# Minibinder design against a Mycobacteriaceae carrier domain-containing protein

The target is a carrier domain-containing protein from Mycobacteriaceae.

Target sequence: MNPLDQAILSVIASLAPDHMAPVTVDSYLVDDLGYDSPRKMELVAALENRLQMRLKDPEIPLETVGEVIGWVSRHVGETA

Starting minibinder: SSAAELARAIGKLMRTFFPPEEEREFERAGGGGRRASRAALLIALRFFERLLAALRQRAAEGRDSERIRENIAMLERLIEEIREEIRRIDAA

All structures and effects on binding described here are computer predictions, with none measured.

## The edges around target Ser37 and Glu42

Step 1 makes Phe18→Ile + Arg63→Lys in the starting design, the first template. Both are binder loop residues: Phe18 rests against target Ser37, and Arg63 forms a salt bridge with target Glu42. Predicted binding is sharply reduced. The replacements only graze those partners, so either weakened contact could be responsible. The template stays, as it does whenever a step brings no improvement.

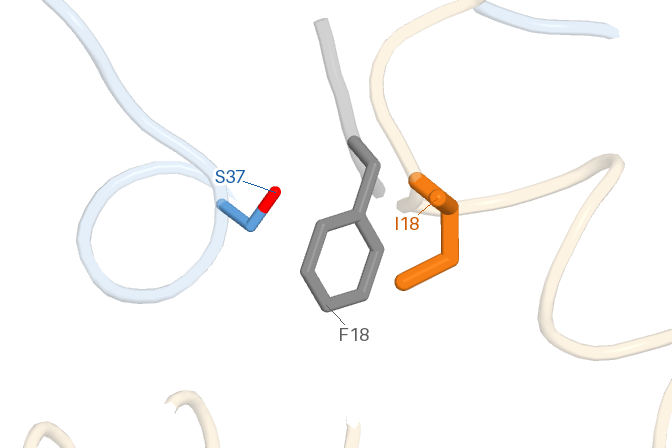
Phe18→Ile beside target Ser37, with the old side chain in gray, the new one in orange and target residues in blue. Only one of the repeated predictions is pictured each time, with dashes for its possible hydrogen bonds; a bond that most other predictions lack is treated as absent in the text.

Step 2 tries Phe17→Val + Phe18→His + Arg58→Ile. Phe17, in binder helix 1, contacts target Lys40, Met41 and Asp57, while Phe18 meets Ser37. Arg58, in helix 3, pairs with target Glu42 but lies near the positive Arg39. Predicted binding is essentially unchanged. Val17 contacts target Ser37 and Met41, His18 reaches Pro61 and hydrogen-bonds to Glu63, and Ile58 lies against Glu42. Gains and losses may cancel.

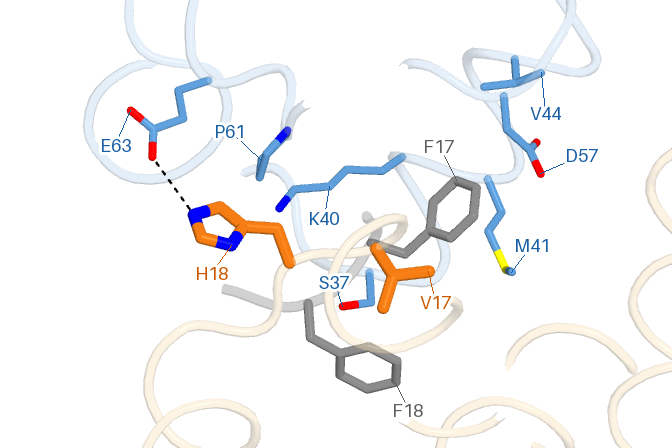
Phe17→Val + Phe18→His with target Ser37, Lys40, Met41, Pro61 and Glu63.

Step 3 combines Leu13→Ile + Arg58→Ile. Leu13, in helix 1, only brushes target Met41, and Arg58 sits between attraction to Glu42 and repulsion from Arg39. Predicted binding improves, and this design becomes the template. Ile13 has no lasting target contact, while Ile58 keeps touching Glu42. Relieving the repulsion may outweigh losing the salt bridge, though neither change is tested alone.

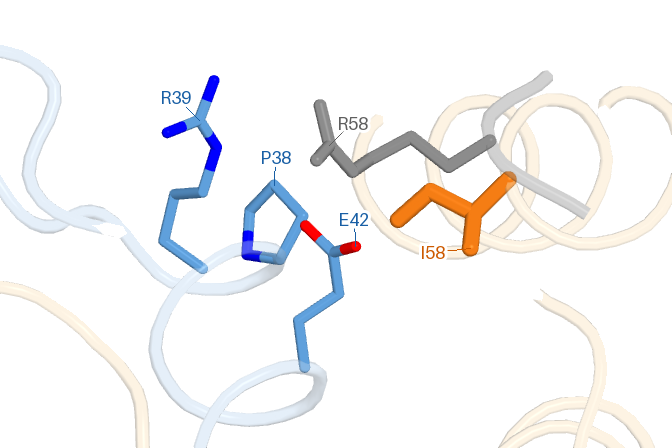
Arg58→Ile near target Pro38, Arg39 and Glu42.

## The surface around target Met41 and Pro58

Step 4 introduces Thr16→Val + Leu42→Glu. Thr16, in helix 1, touches target Pro58, and binder Leu42, in helix 3, has no steady partner on the target. There is no appreciable change in predicted binding. Val16 preserves the proline contact and the new glutamate stays off the interface, suggesting that the threonine hydroxyl is dispensable.

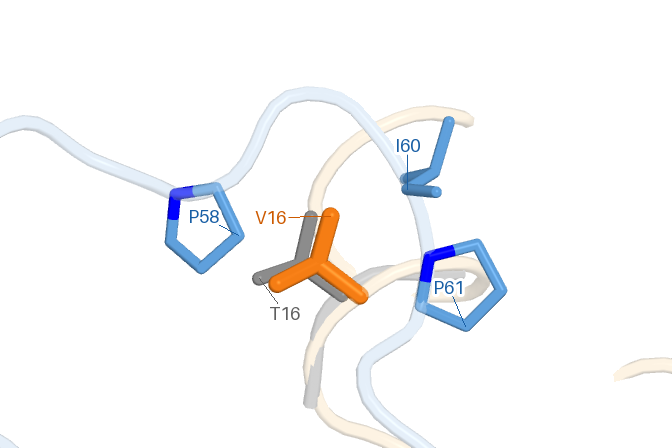
Thr16→Val beside target Pro58, Ile60 and Pro61.

Step 5 is Met14→Ile + Asn71→Ser. Met14, in helix 1, makes no consistent target contact, whereas Asn71, in helix 4, leans on target Met41. Predicted binding is reduced. The shorter Ser71 hardly reaches the methionine, a plausible cost, although Ile14 could also disturb the binder internally.

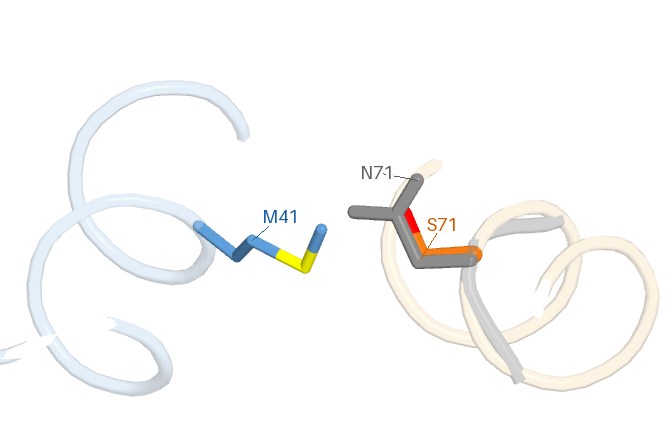
Asn71→Ser next to target Met41.

Step 6 brings together Phe18→Leu + Leu51→Gln + Arg67→Asn. Phe18 touches target Ser37, and Leu51, in helix 3, covers Ser37, Pro38 and Met41. Arg67, in helix 4, lies along target Val44, Ala45 and Glu48, forms salt bridges with Glu48 and Asp57, and hydrogen-bonds to the Leu55 backbone, despite the nearby positive Arg54. Predicted binding is greatly reduced. The complex cannot be modelled reliably, so the new contacts are unknown. Losing both a hydrophobic contact and the arginine's network could explain this.

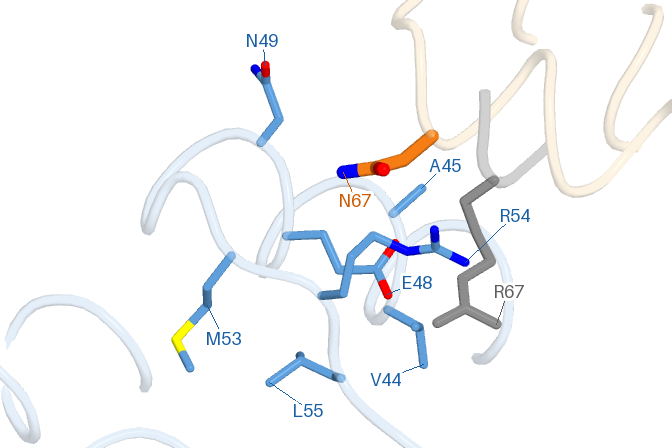
Arg67→Asn with target Val44, Ala45, Glu48, Arg54 and Leu55.

Step 7 tests Phe18→Leu + Leu51→Met, at two binder residues that share target Ser37, with Leu51 also meeting Pro38 and Met41. A large reduction in predicted binding follows. Met51 retains the leucine's partners, but Leu18 scarcely touches Ser37 and binder Pro19 leaves target Val30. The loop may sit differently without its ring, though the methionine could contribute too.

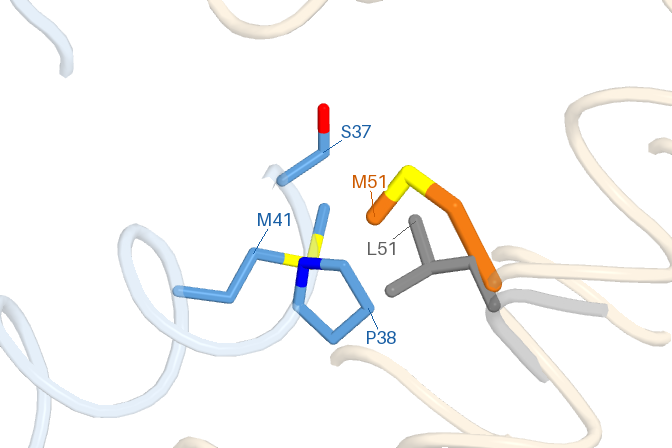
Leu51→Met against target Ser37, Pro38 and Met41.

Step 8 makes Phe18→Arg + Arg67→Tyr, replacing the ring at target Ser37 and the arginine that bridges Glu48 and Asp57. Predicted binding is again much reduced. Arg18 finds a salt bridge with target Glu63, while Tyr67 contacts Met41 and Val44 without the arginine's polar bonds. Binder Thr16, Pro19 and Leu55 also lose contacts, so the new ion pair apparently falls short of compensating.

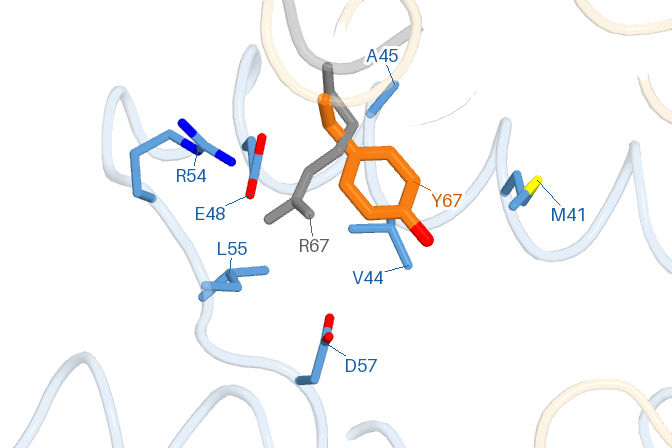
Arg67→Tyr among target Met41, Val44, Glu48 and Asp57.

Step 9 pairs Phe17→Tyr + Phe18→Leu. In the template these rings lie against target Lys40 and Met41, and against Ser37, respectively. The pair reduces predicted binding. Tyr17 keeps its neighbors and adds a hydrogen bond to target Asp57, but Leu18 is barely in contact and binder Pro19 loses target Val30. The resemblance to step 7 casts suspicion on Leu18.

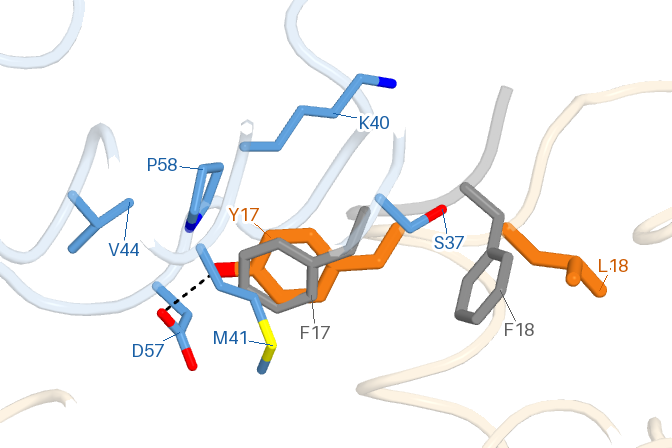
Phe17→Tyr + Phe18→Leu with target Ser37, Lys40, Met41 and Asp57.

Step 10 applies Arg15→Met + Leu51→Met + Asn71→Trp. Arg15, in helix 1, skims target Pro61, Leu51 covers Ser37, Pro38 and Met41, and Asn71 also meets Met41. Predicted binding is strongly reduced. Met15 now contacts target Ile60 and Pro61, Met51 keeps the same partners, and Trp71 extends to Val44. Although binder Pro19 loses target Val30, the contacts do not readily explain so large a drop.

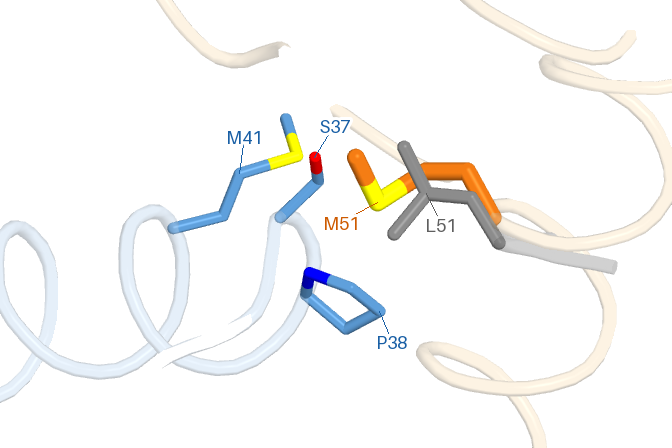
Leu51→Met with target Ser37, Pro38 and Met41.

Step 11 is Thr16→Val + Phe17→Trp, at the helix 1 residues touching target Pro58 and the Lys40 and Met41 pair. Predicted binding is improved, and both changes enter the template. Val16 adds target Ile60, while Trp17 spans Lys40, Met41, Val44 and Pro58. Binder Lys12 also gains a salt bridge with target Glu59. Since Val16 brought no gain in step 4, the broader indole ring is the likelier contributor, perhaps helped by the valine.

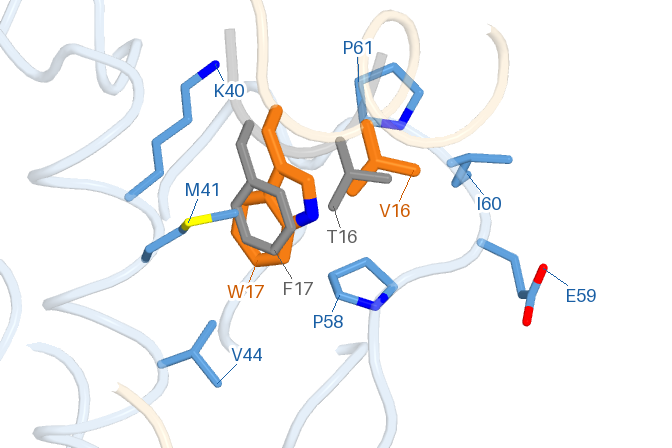
Thr16→Val + Phe17→Trp against target Lys40, Met41, Val44, Pro58 and Ile60.

## The patch around target Glu48 and the neighboring loop

Step 12 tries Arg67→Met + Asn71→Tyr, altering the salt bridges to target Glu48 and Asp57 and a contact with Met41. The result is heavily reduced predicted binding. Met67 still lies along target Val44, Ala45 and Glu48, and Tyr71 hydrogen-bonds to Asp57. Methionine supplies much of arginine's reach without its charged tip, which suggests that the polar bonds matter.

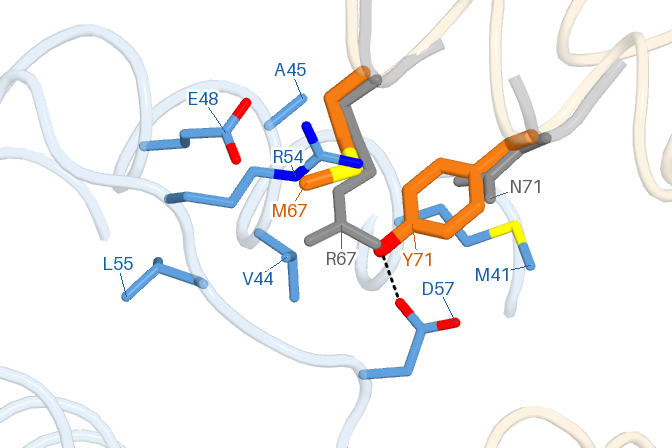
Arg67→Met + Asn71→Tyr near target Met41, Val44, Glu48 and Asp57.

Step 13 combines Ala54→Trp + Arg67→Asp + Ile68→His. Binder Ala54, in helix 3, touches target Pro38, Arg67 pairs with Glu48 and Asp57, and Ile68, in helix 4, rests on Ala45. Predicted binding is severely reduced. No dependable binding arrangement emerges. Aspartate would face acidic residues and tryptophan might crowd the proline, but these effects cannot be separated.

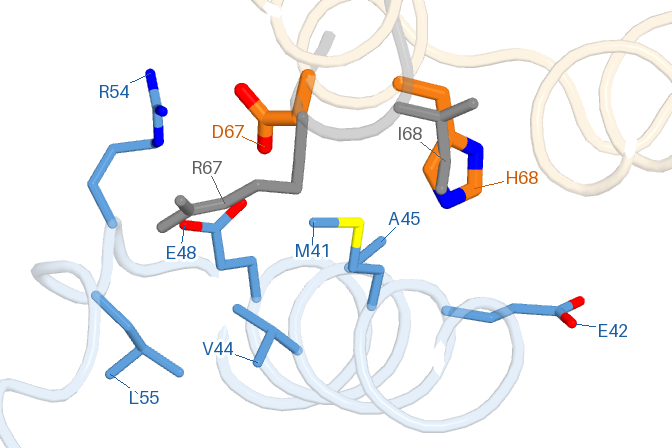
Arg67→Asp + Ile68→His, laid onto the template's pose, near target Glu42, Ala45 and Glu48.

Step 14 introduces Val16→Ile + Pro19→Lys + Glu66→Tyr. Val16 contacts target Pro58 and Ile60, the loop residue Pro19 grazes Ser37, and Glu66 forms a salt bridge with Arg54. This time predicted binding is improved, and all three changes join the template. Ile16 stretches along the target loop from Pro58 to Pro61, Lys19 reaches Val30 and Asp36, and Tyr66 lies against Arg54. Wider coverage probably outweighs the lost ion pair, with no single change clearly responsible.

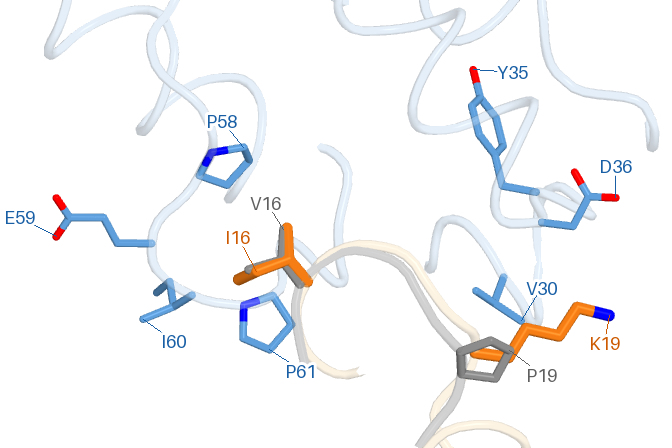
Val16→Ile + Pro19→Lys with target Val30, Asp36 and the loop from Pro58 to Pro61.

Step 15 makes Ile16→Asp + Arg67→Met, at the residues covering the target's Pro58 loop and bridging Glu48 and Asp57. Predicted binding is reduced by a wide margin. Asp16 only brushes target Lys40 and Pro61, and Met67 keeps Val44 and a backbone hydrogen bond to Glu48. Binder Glu70 also loses its salt bridge to target Arg54. Both lost nonpolar coverage and lost charge pairing probably count.

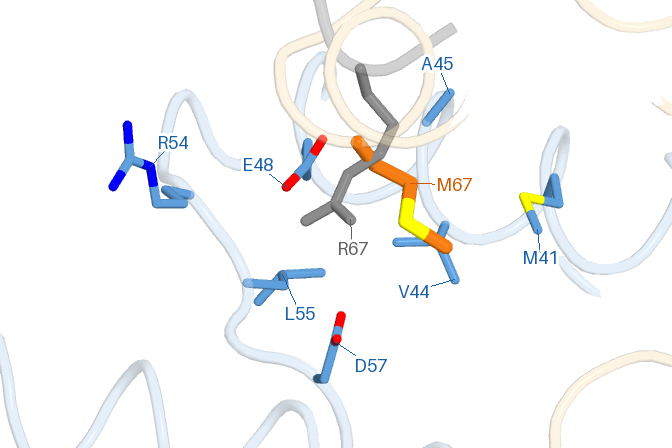
Arg67→Met among target Val44, Glu48, Arg54 and Asp57.

Step 16 tests Leu55→Phe + Arg67→Tyr + Met74→Leu. Binder Leu55, in helix 3, contacts target Pro38 and Met41, Arg67 holds Glu48 and Asp57, and Met74 lightly touches Met41. Once more, predicted binding is greatly reduced. The binder's placement is too uncertain to assign contacts. The result fits the earlier replacements of Arg67, although crowding by Phe55 is also possible.

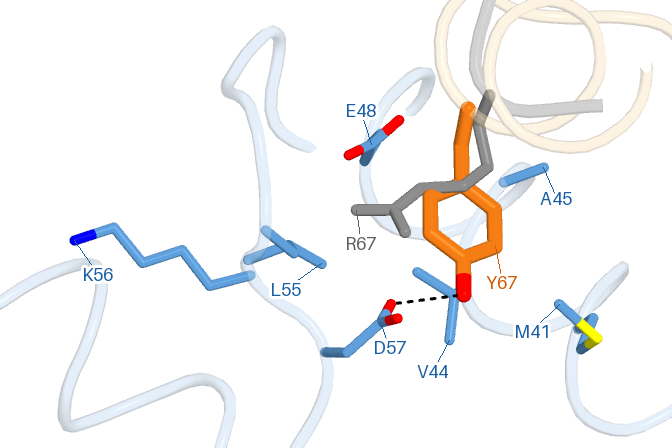
Arg67→Tyr with target Val44, Ala45, Glu48 and Asp57.

## Binder helix 4 and the loop after helix 1

Step 17 pairs Ile68→Val + Asn71→Phe, whose original side chains touch target Ala45 and Met41, respectively. Predicted binding stays about level. Val68 draws back from Ala45 while Phe71 adds Val44 to the Met41 contact, so the effects may offset each other or both be small.

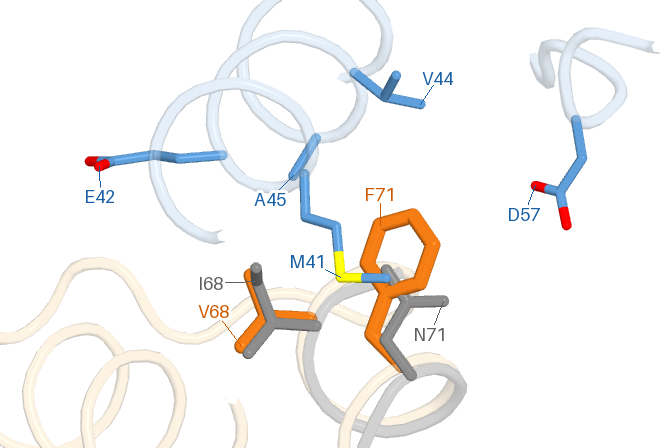
Ile68→Val + Asn71→Phe beside target Met41, Val44 and Ala45.

Step 18 is Phe18→Asp + Glu70→Ala. Phe18 rests against target Ser37, and Glu70, in helix 4, pairs with Arg54. These changes greatly reduce predicted binding. Asp18 makes only glancing contact and Ala70 has no steady partner. Binder Ile16 also loses target Ile60 and Pro61, and Lys19 loses Val30, hinting that the ring helps position its neighbors. The missing salt bridge may add to the cost.

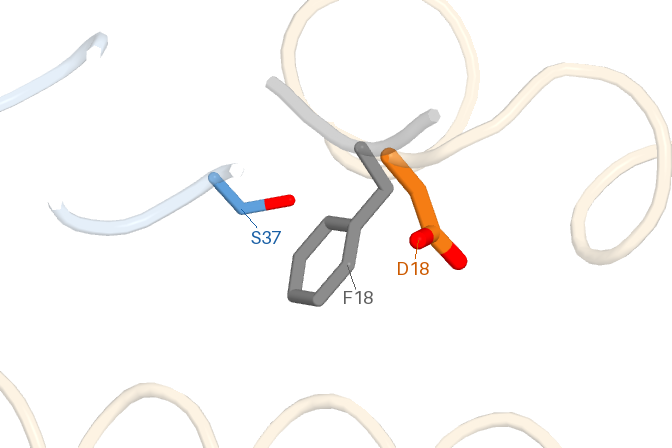
Phe18→Asp beside target Ser37.

Step 19 tries Ala53→Glu + Asn71→Phe. Ala53, in helix 3, is off the interface, and Asn71 touches target Met41. Predicted binding is effectively unchanged. Glu53 finds no partner, and Phe71 again reaches Met41 and Val44. Together with step 17, this suggests that phenylalanine is tolerated here but adds little.

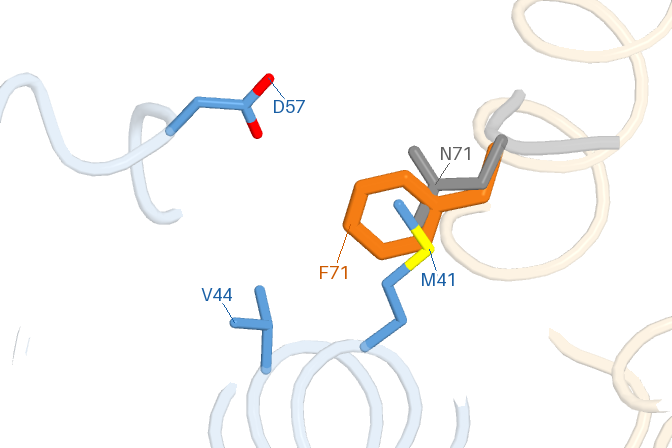
Asn71→Phe near target Met41, Val44 and Asp57.

## What the target wants from a binder

The best design is the template from step 14, carrying Leu13→Ile + Thr16→Ile + Phe17→Trp + Pro19→Lys + Arg58→Ile + Glu66→Tyr relative to the start. Its predicted binding is greatly improved, and its interface is modelled with confidence.

Final sequence: SSAAELARAIGKIMRIWFKPEEEREFERAGGGGRRASRAALLIALRFFERLLAALRQIAAEGRDSYRIRENIAMLERLIEEIREEIRRIDAA

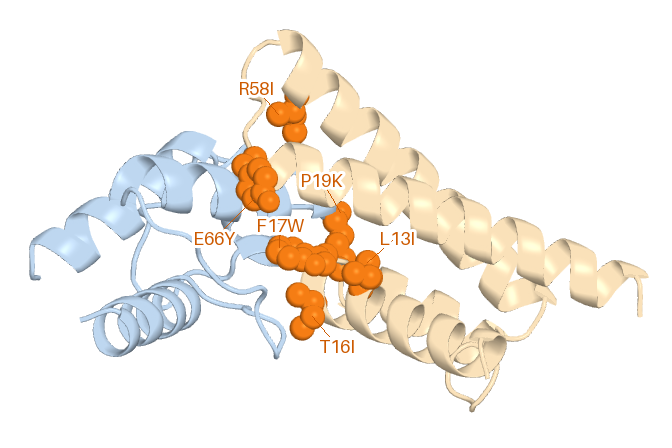
The final complex, with the target in pale blue, the binder in pale orange and side chains that differ from the start as orange spheres.

The predictions favor nonpolar coverage of target Pro38, Met41, Val44 and the loop from Pro58 to Pro61. The binder supplies this with branched Ile16, broad Trp17, and Leu51 and Leu55, assisted by small Ala54. Position 18 appears to need an aromatic ring: only histidine replaces phenylalanine in a design with no predicted loss. Position 71 accommodates asparagine or phenylalanine.

Among polar contacts, the predictions most consistently favor binder Arg67, which links target Glu48, Asp57 and the Leu55 backbone. Every design lacking it has much weaker predicted binding, though each carries other changes too. The favored rim keeps binder Arg63 paired with target Glu42 and binder Glu70 with target Arg54. It also places uncharged Ile58 by target Glu42, Tyr66 against Arg54, and Lys19 by Val30 and Asp36.

On these predictions, the changes to avoid are replacing binder Arg67, putting aliphatic or charged residues at 18, or introducing aspartate at 16. Methionine or glutamine at 51 and serine, tyrosine or tryptophan at 71 also appear only in designs with reduced predicted binding, always alongside other changes.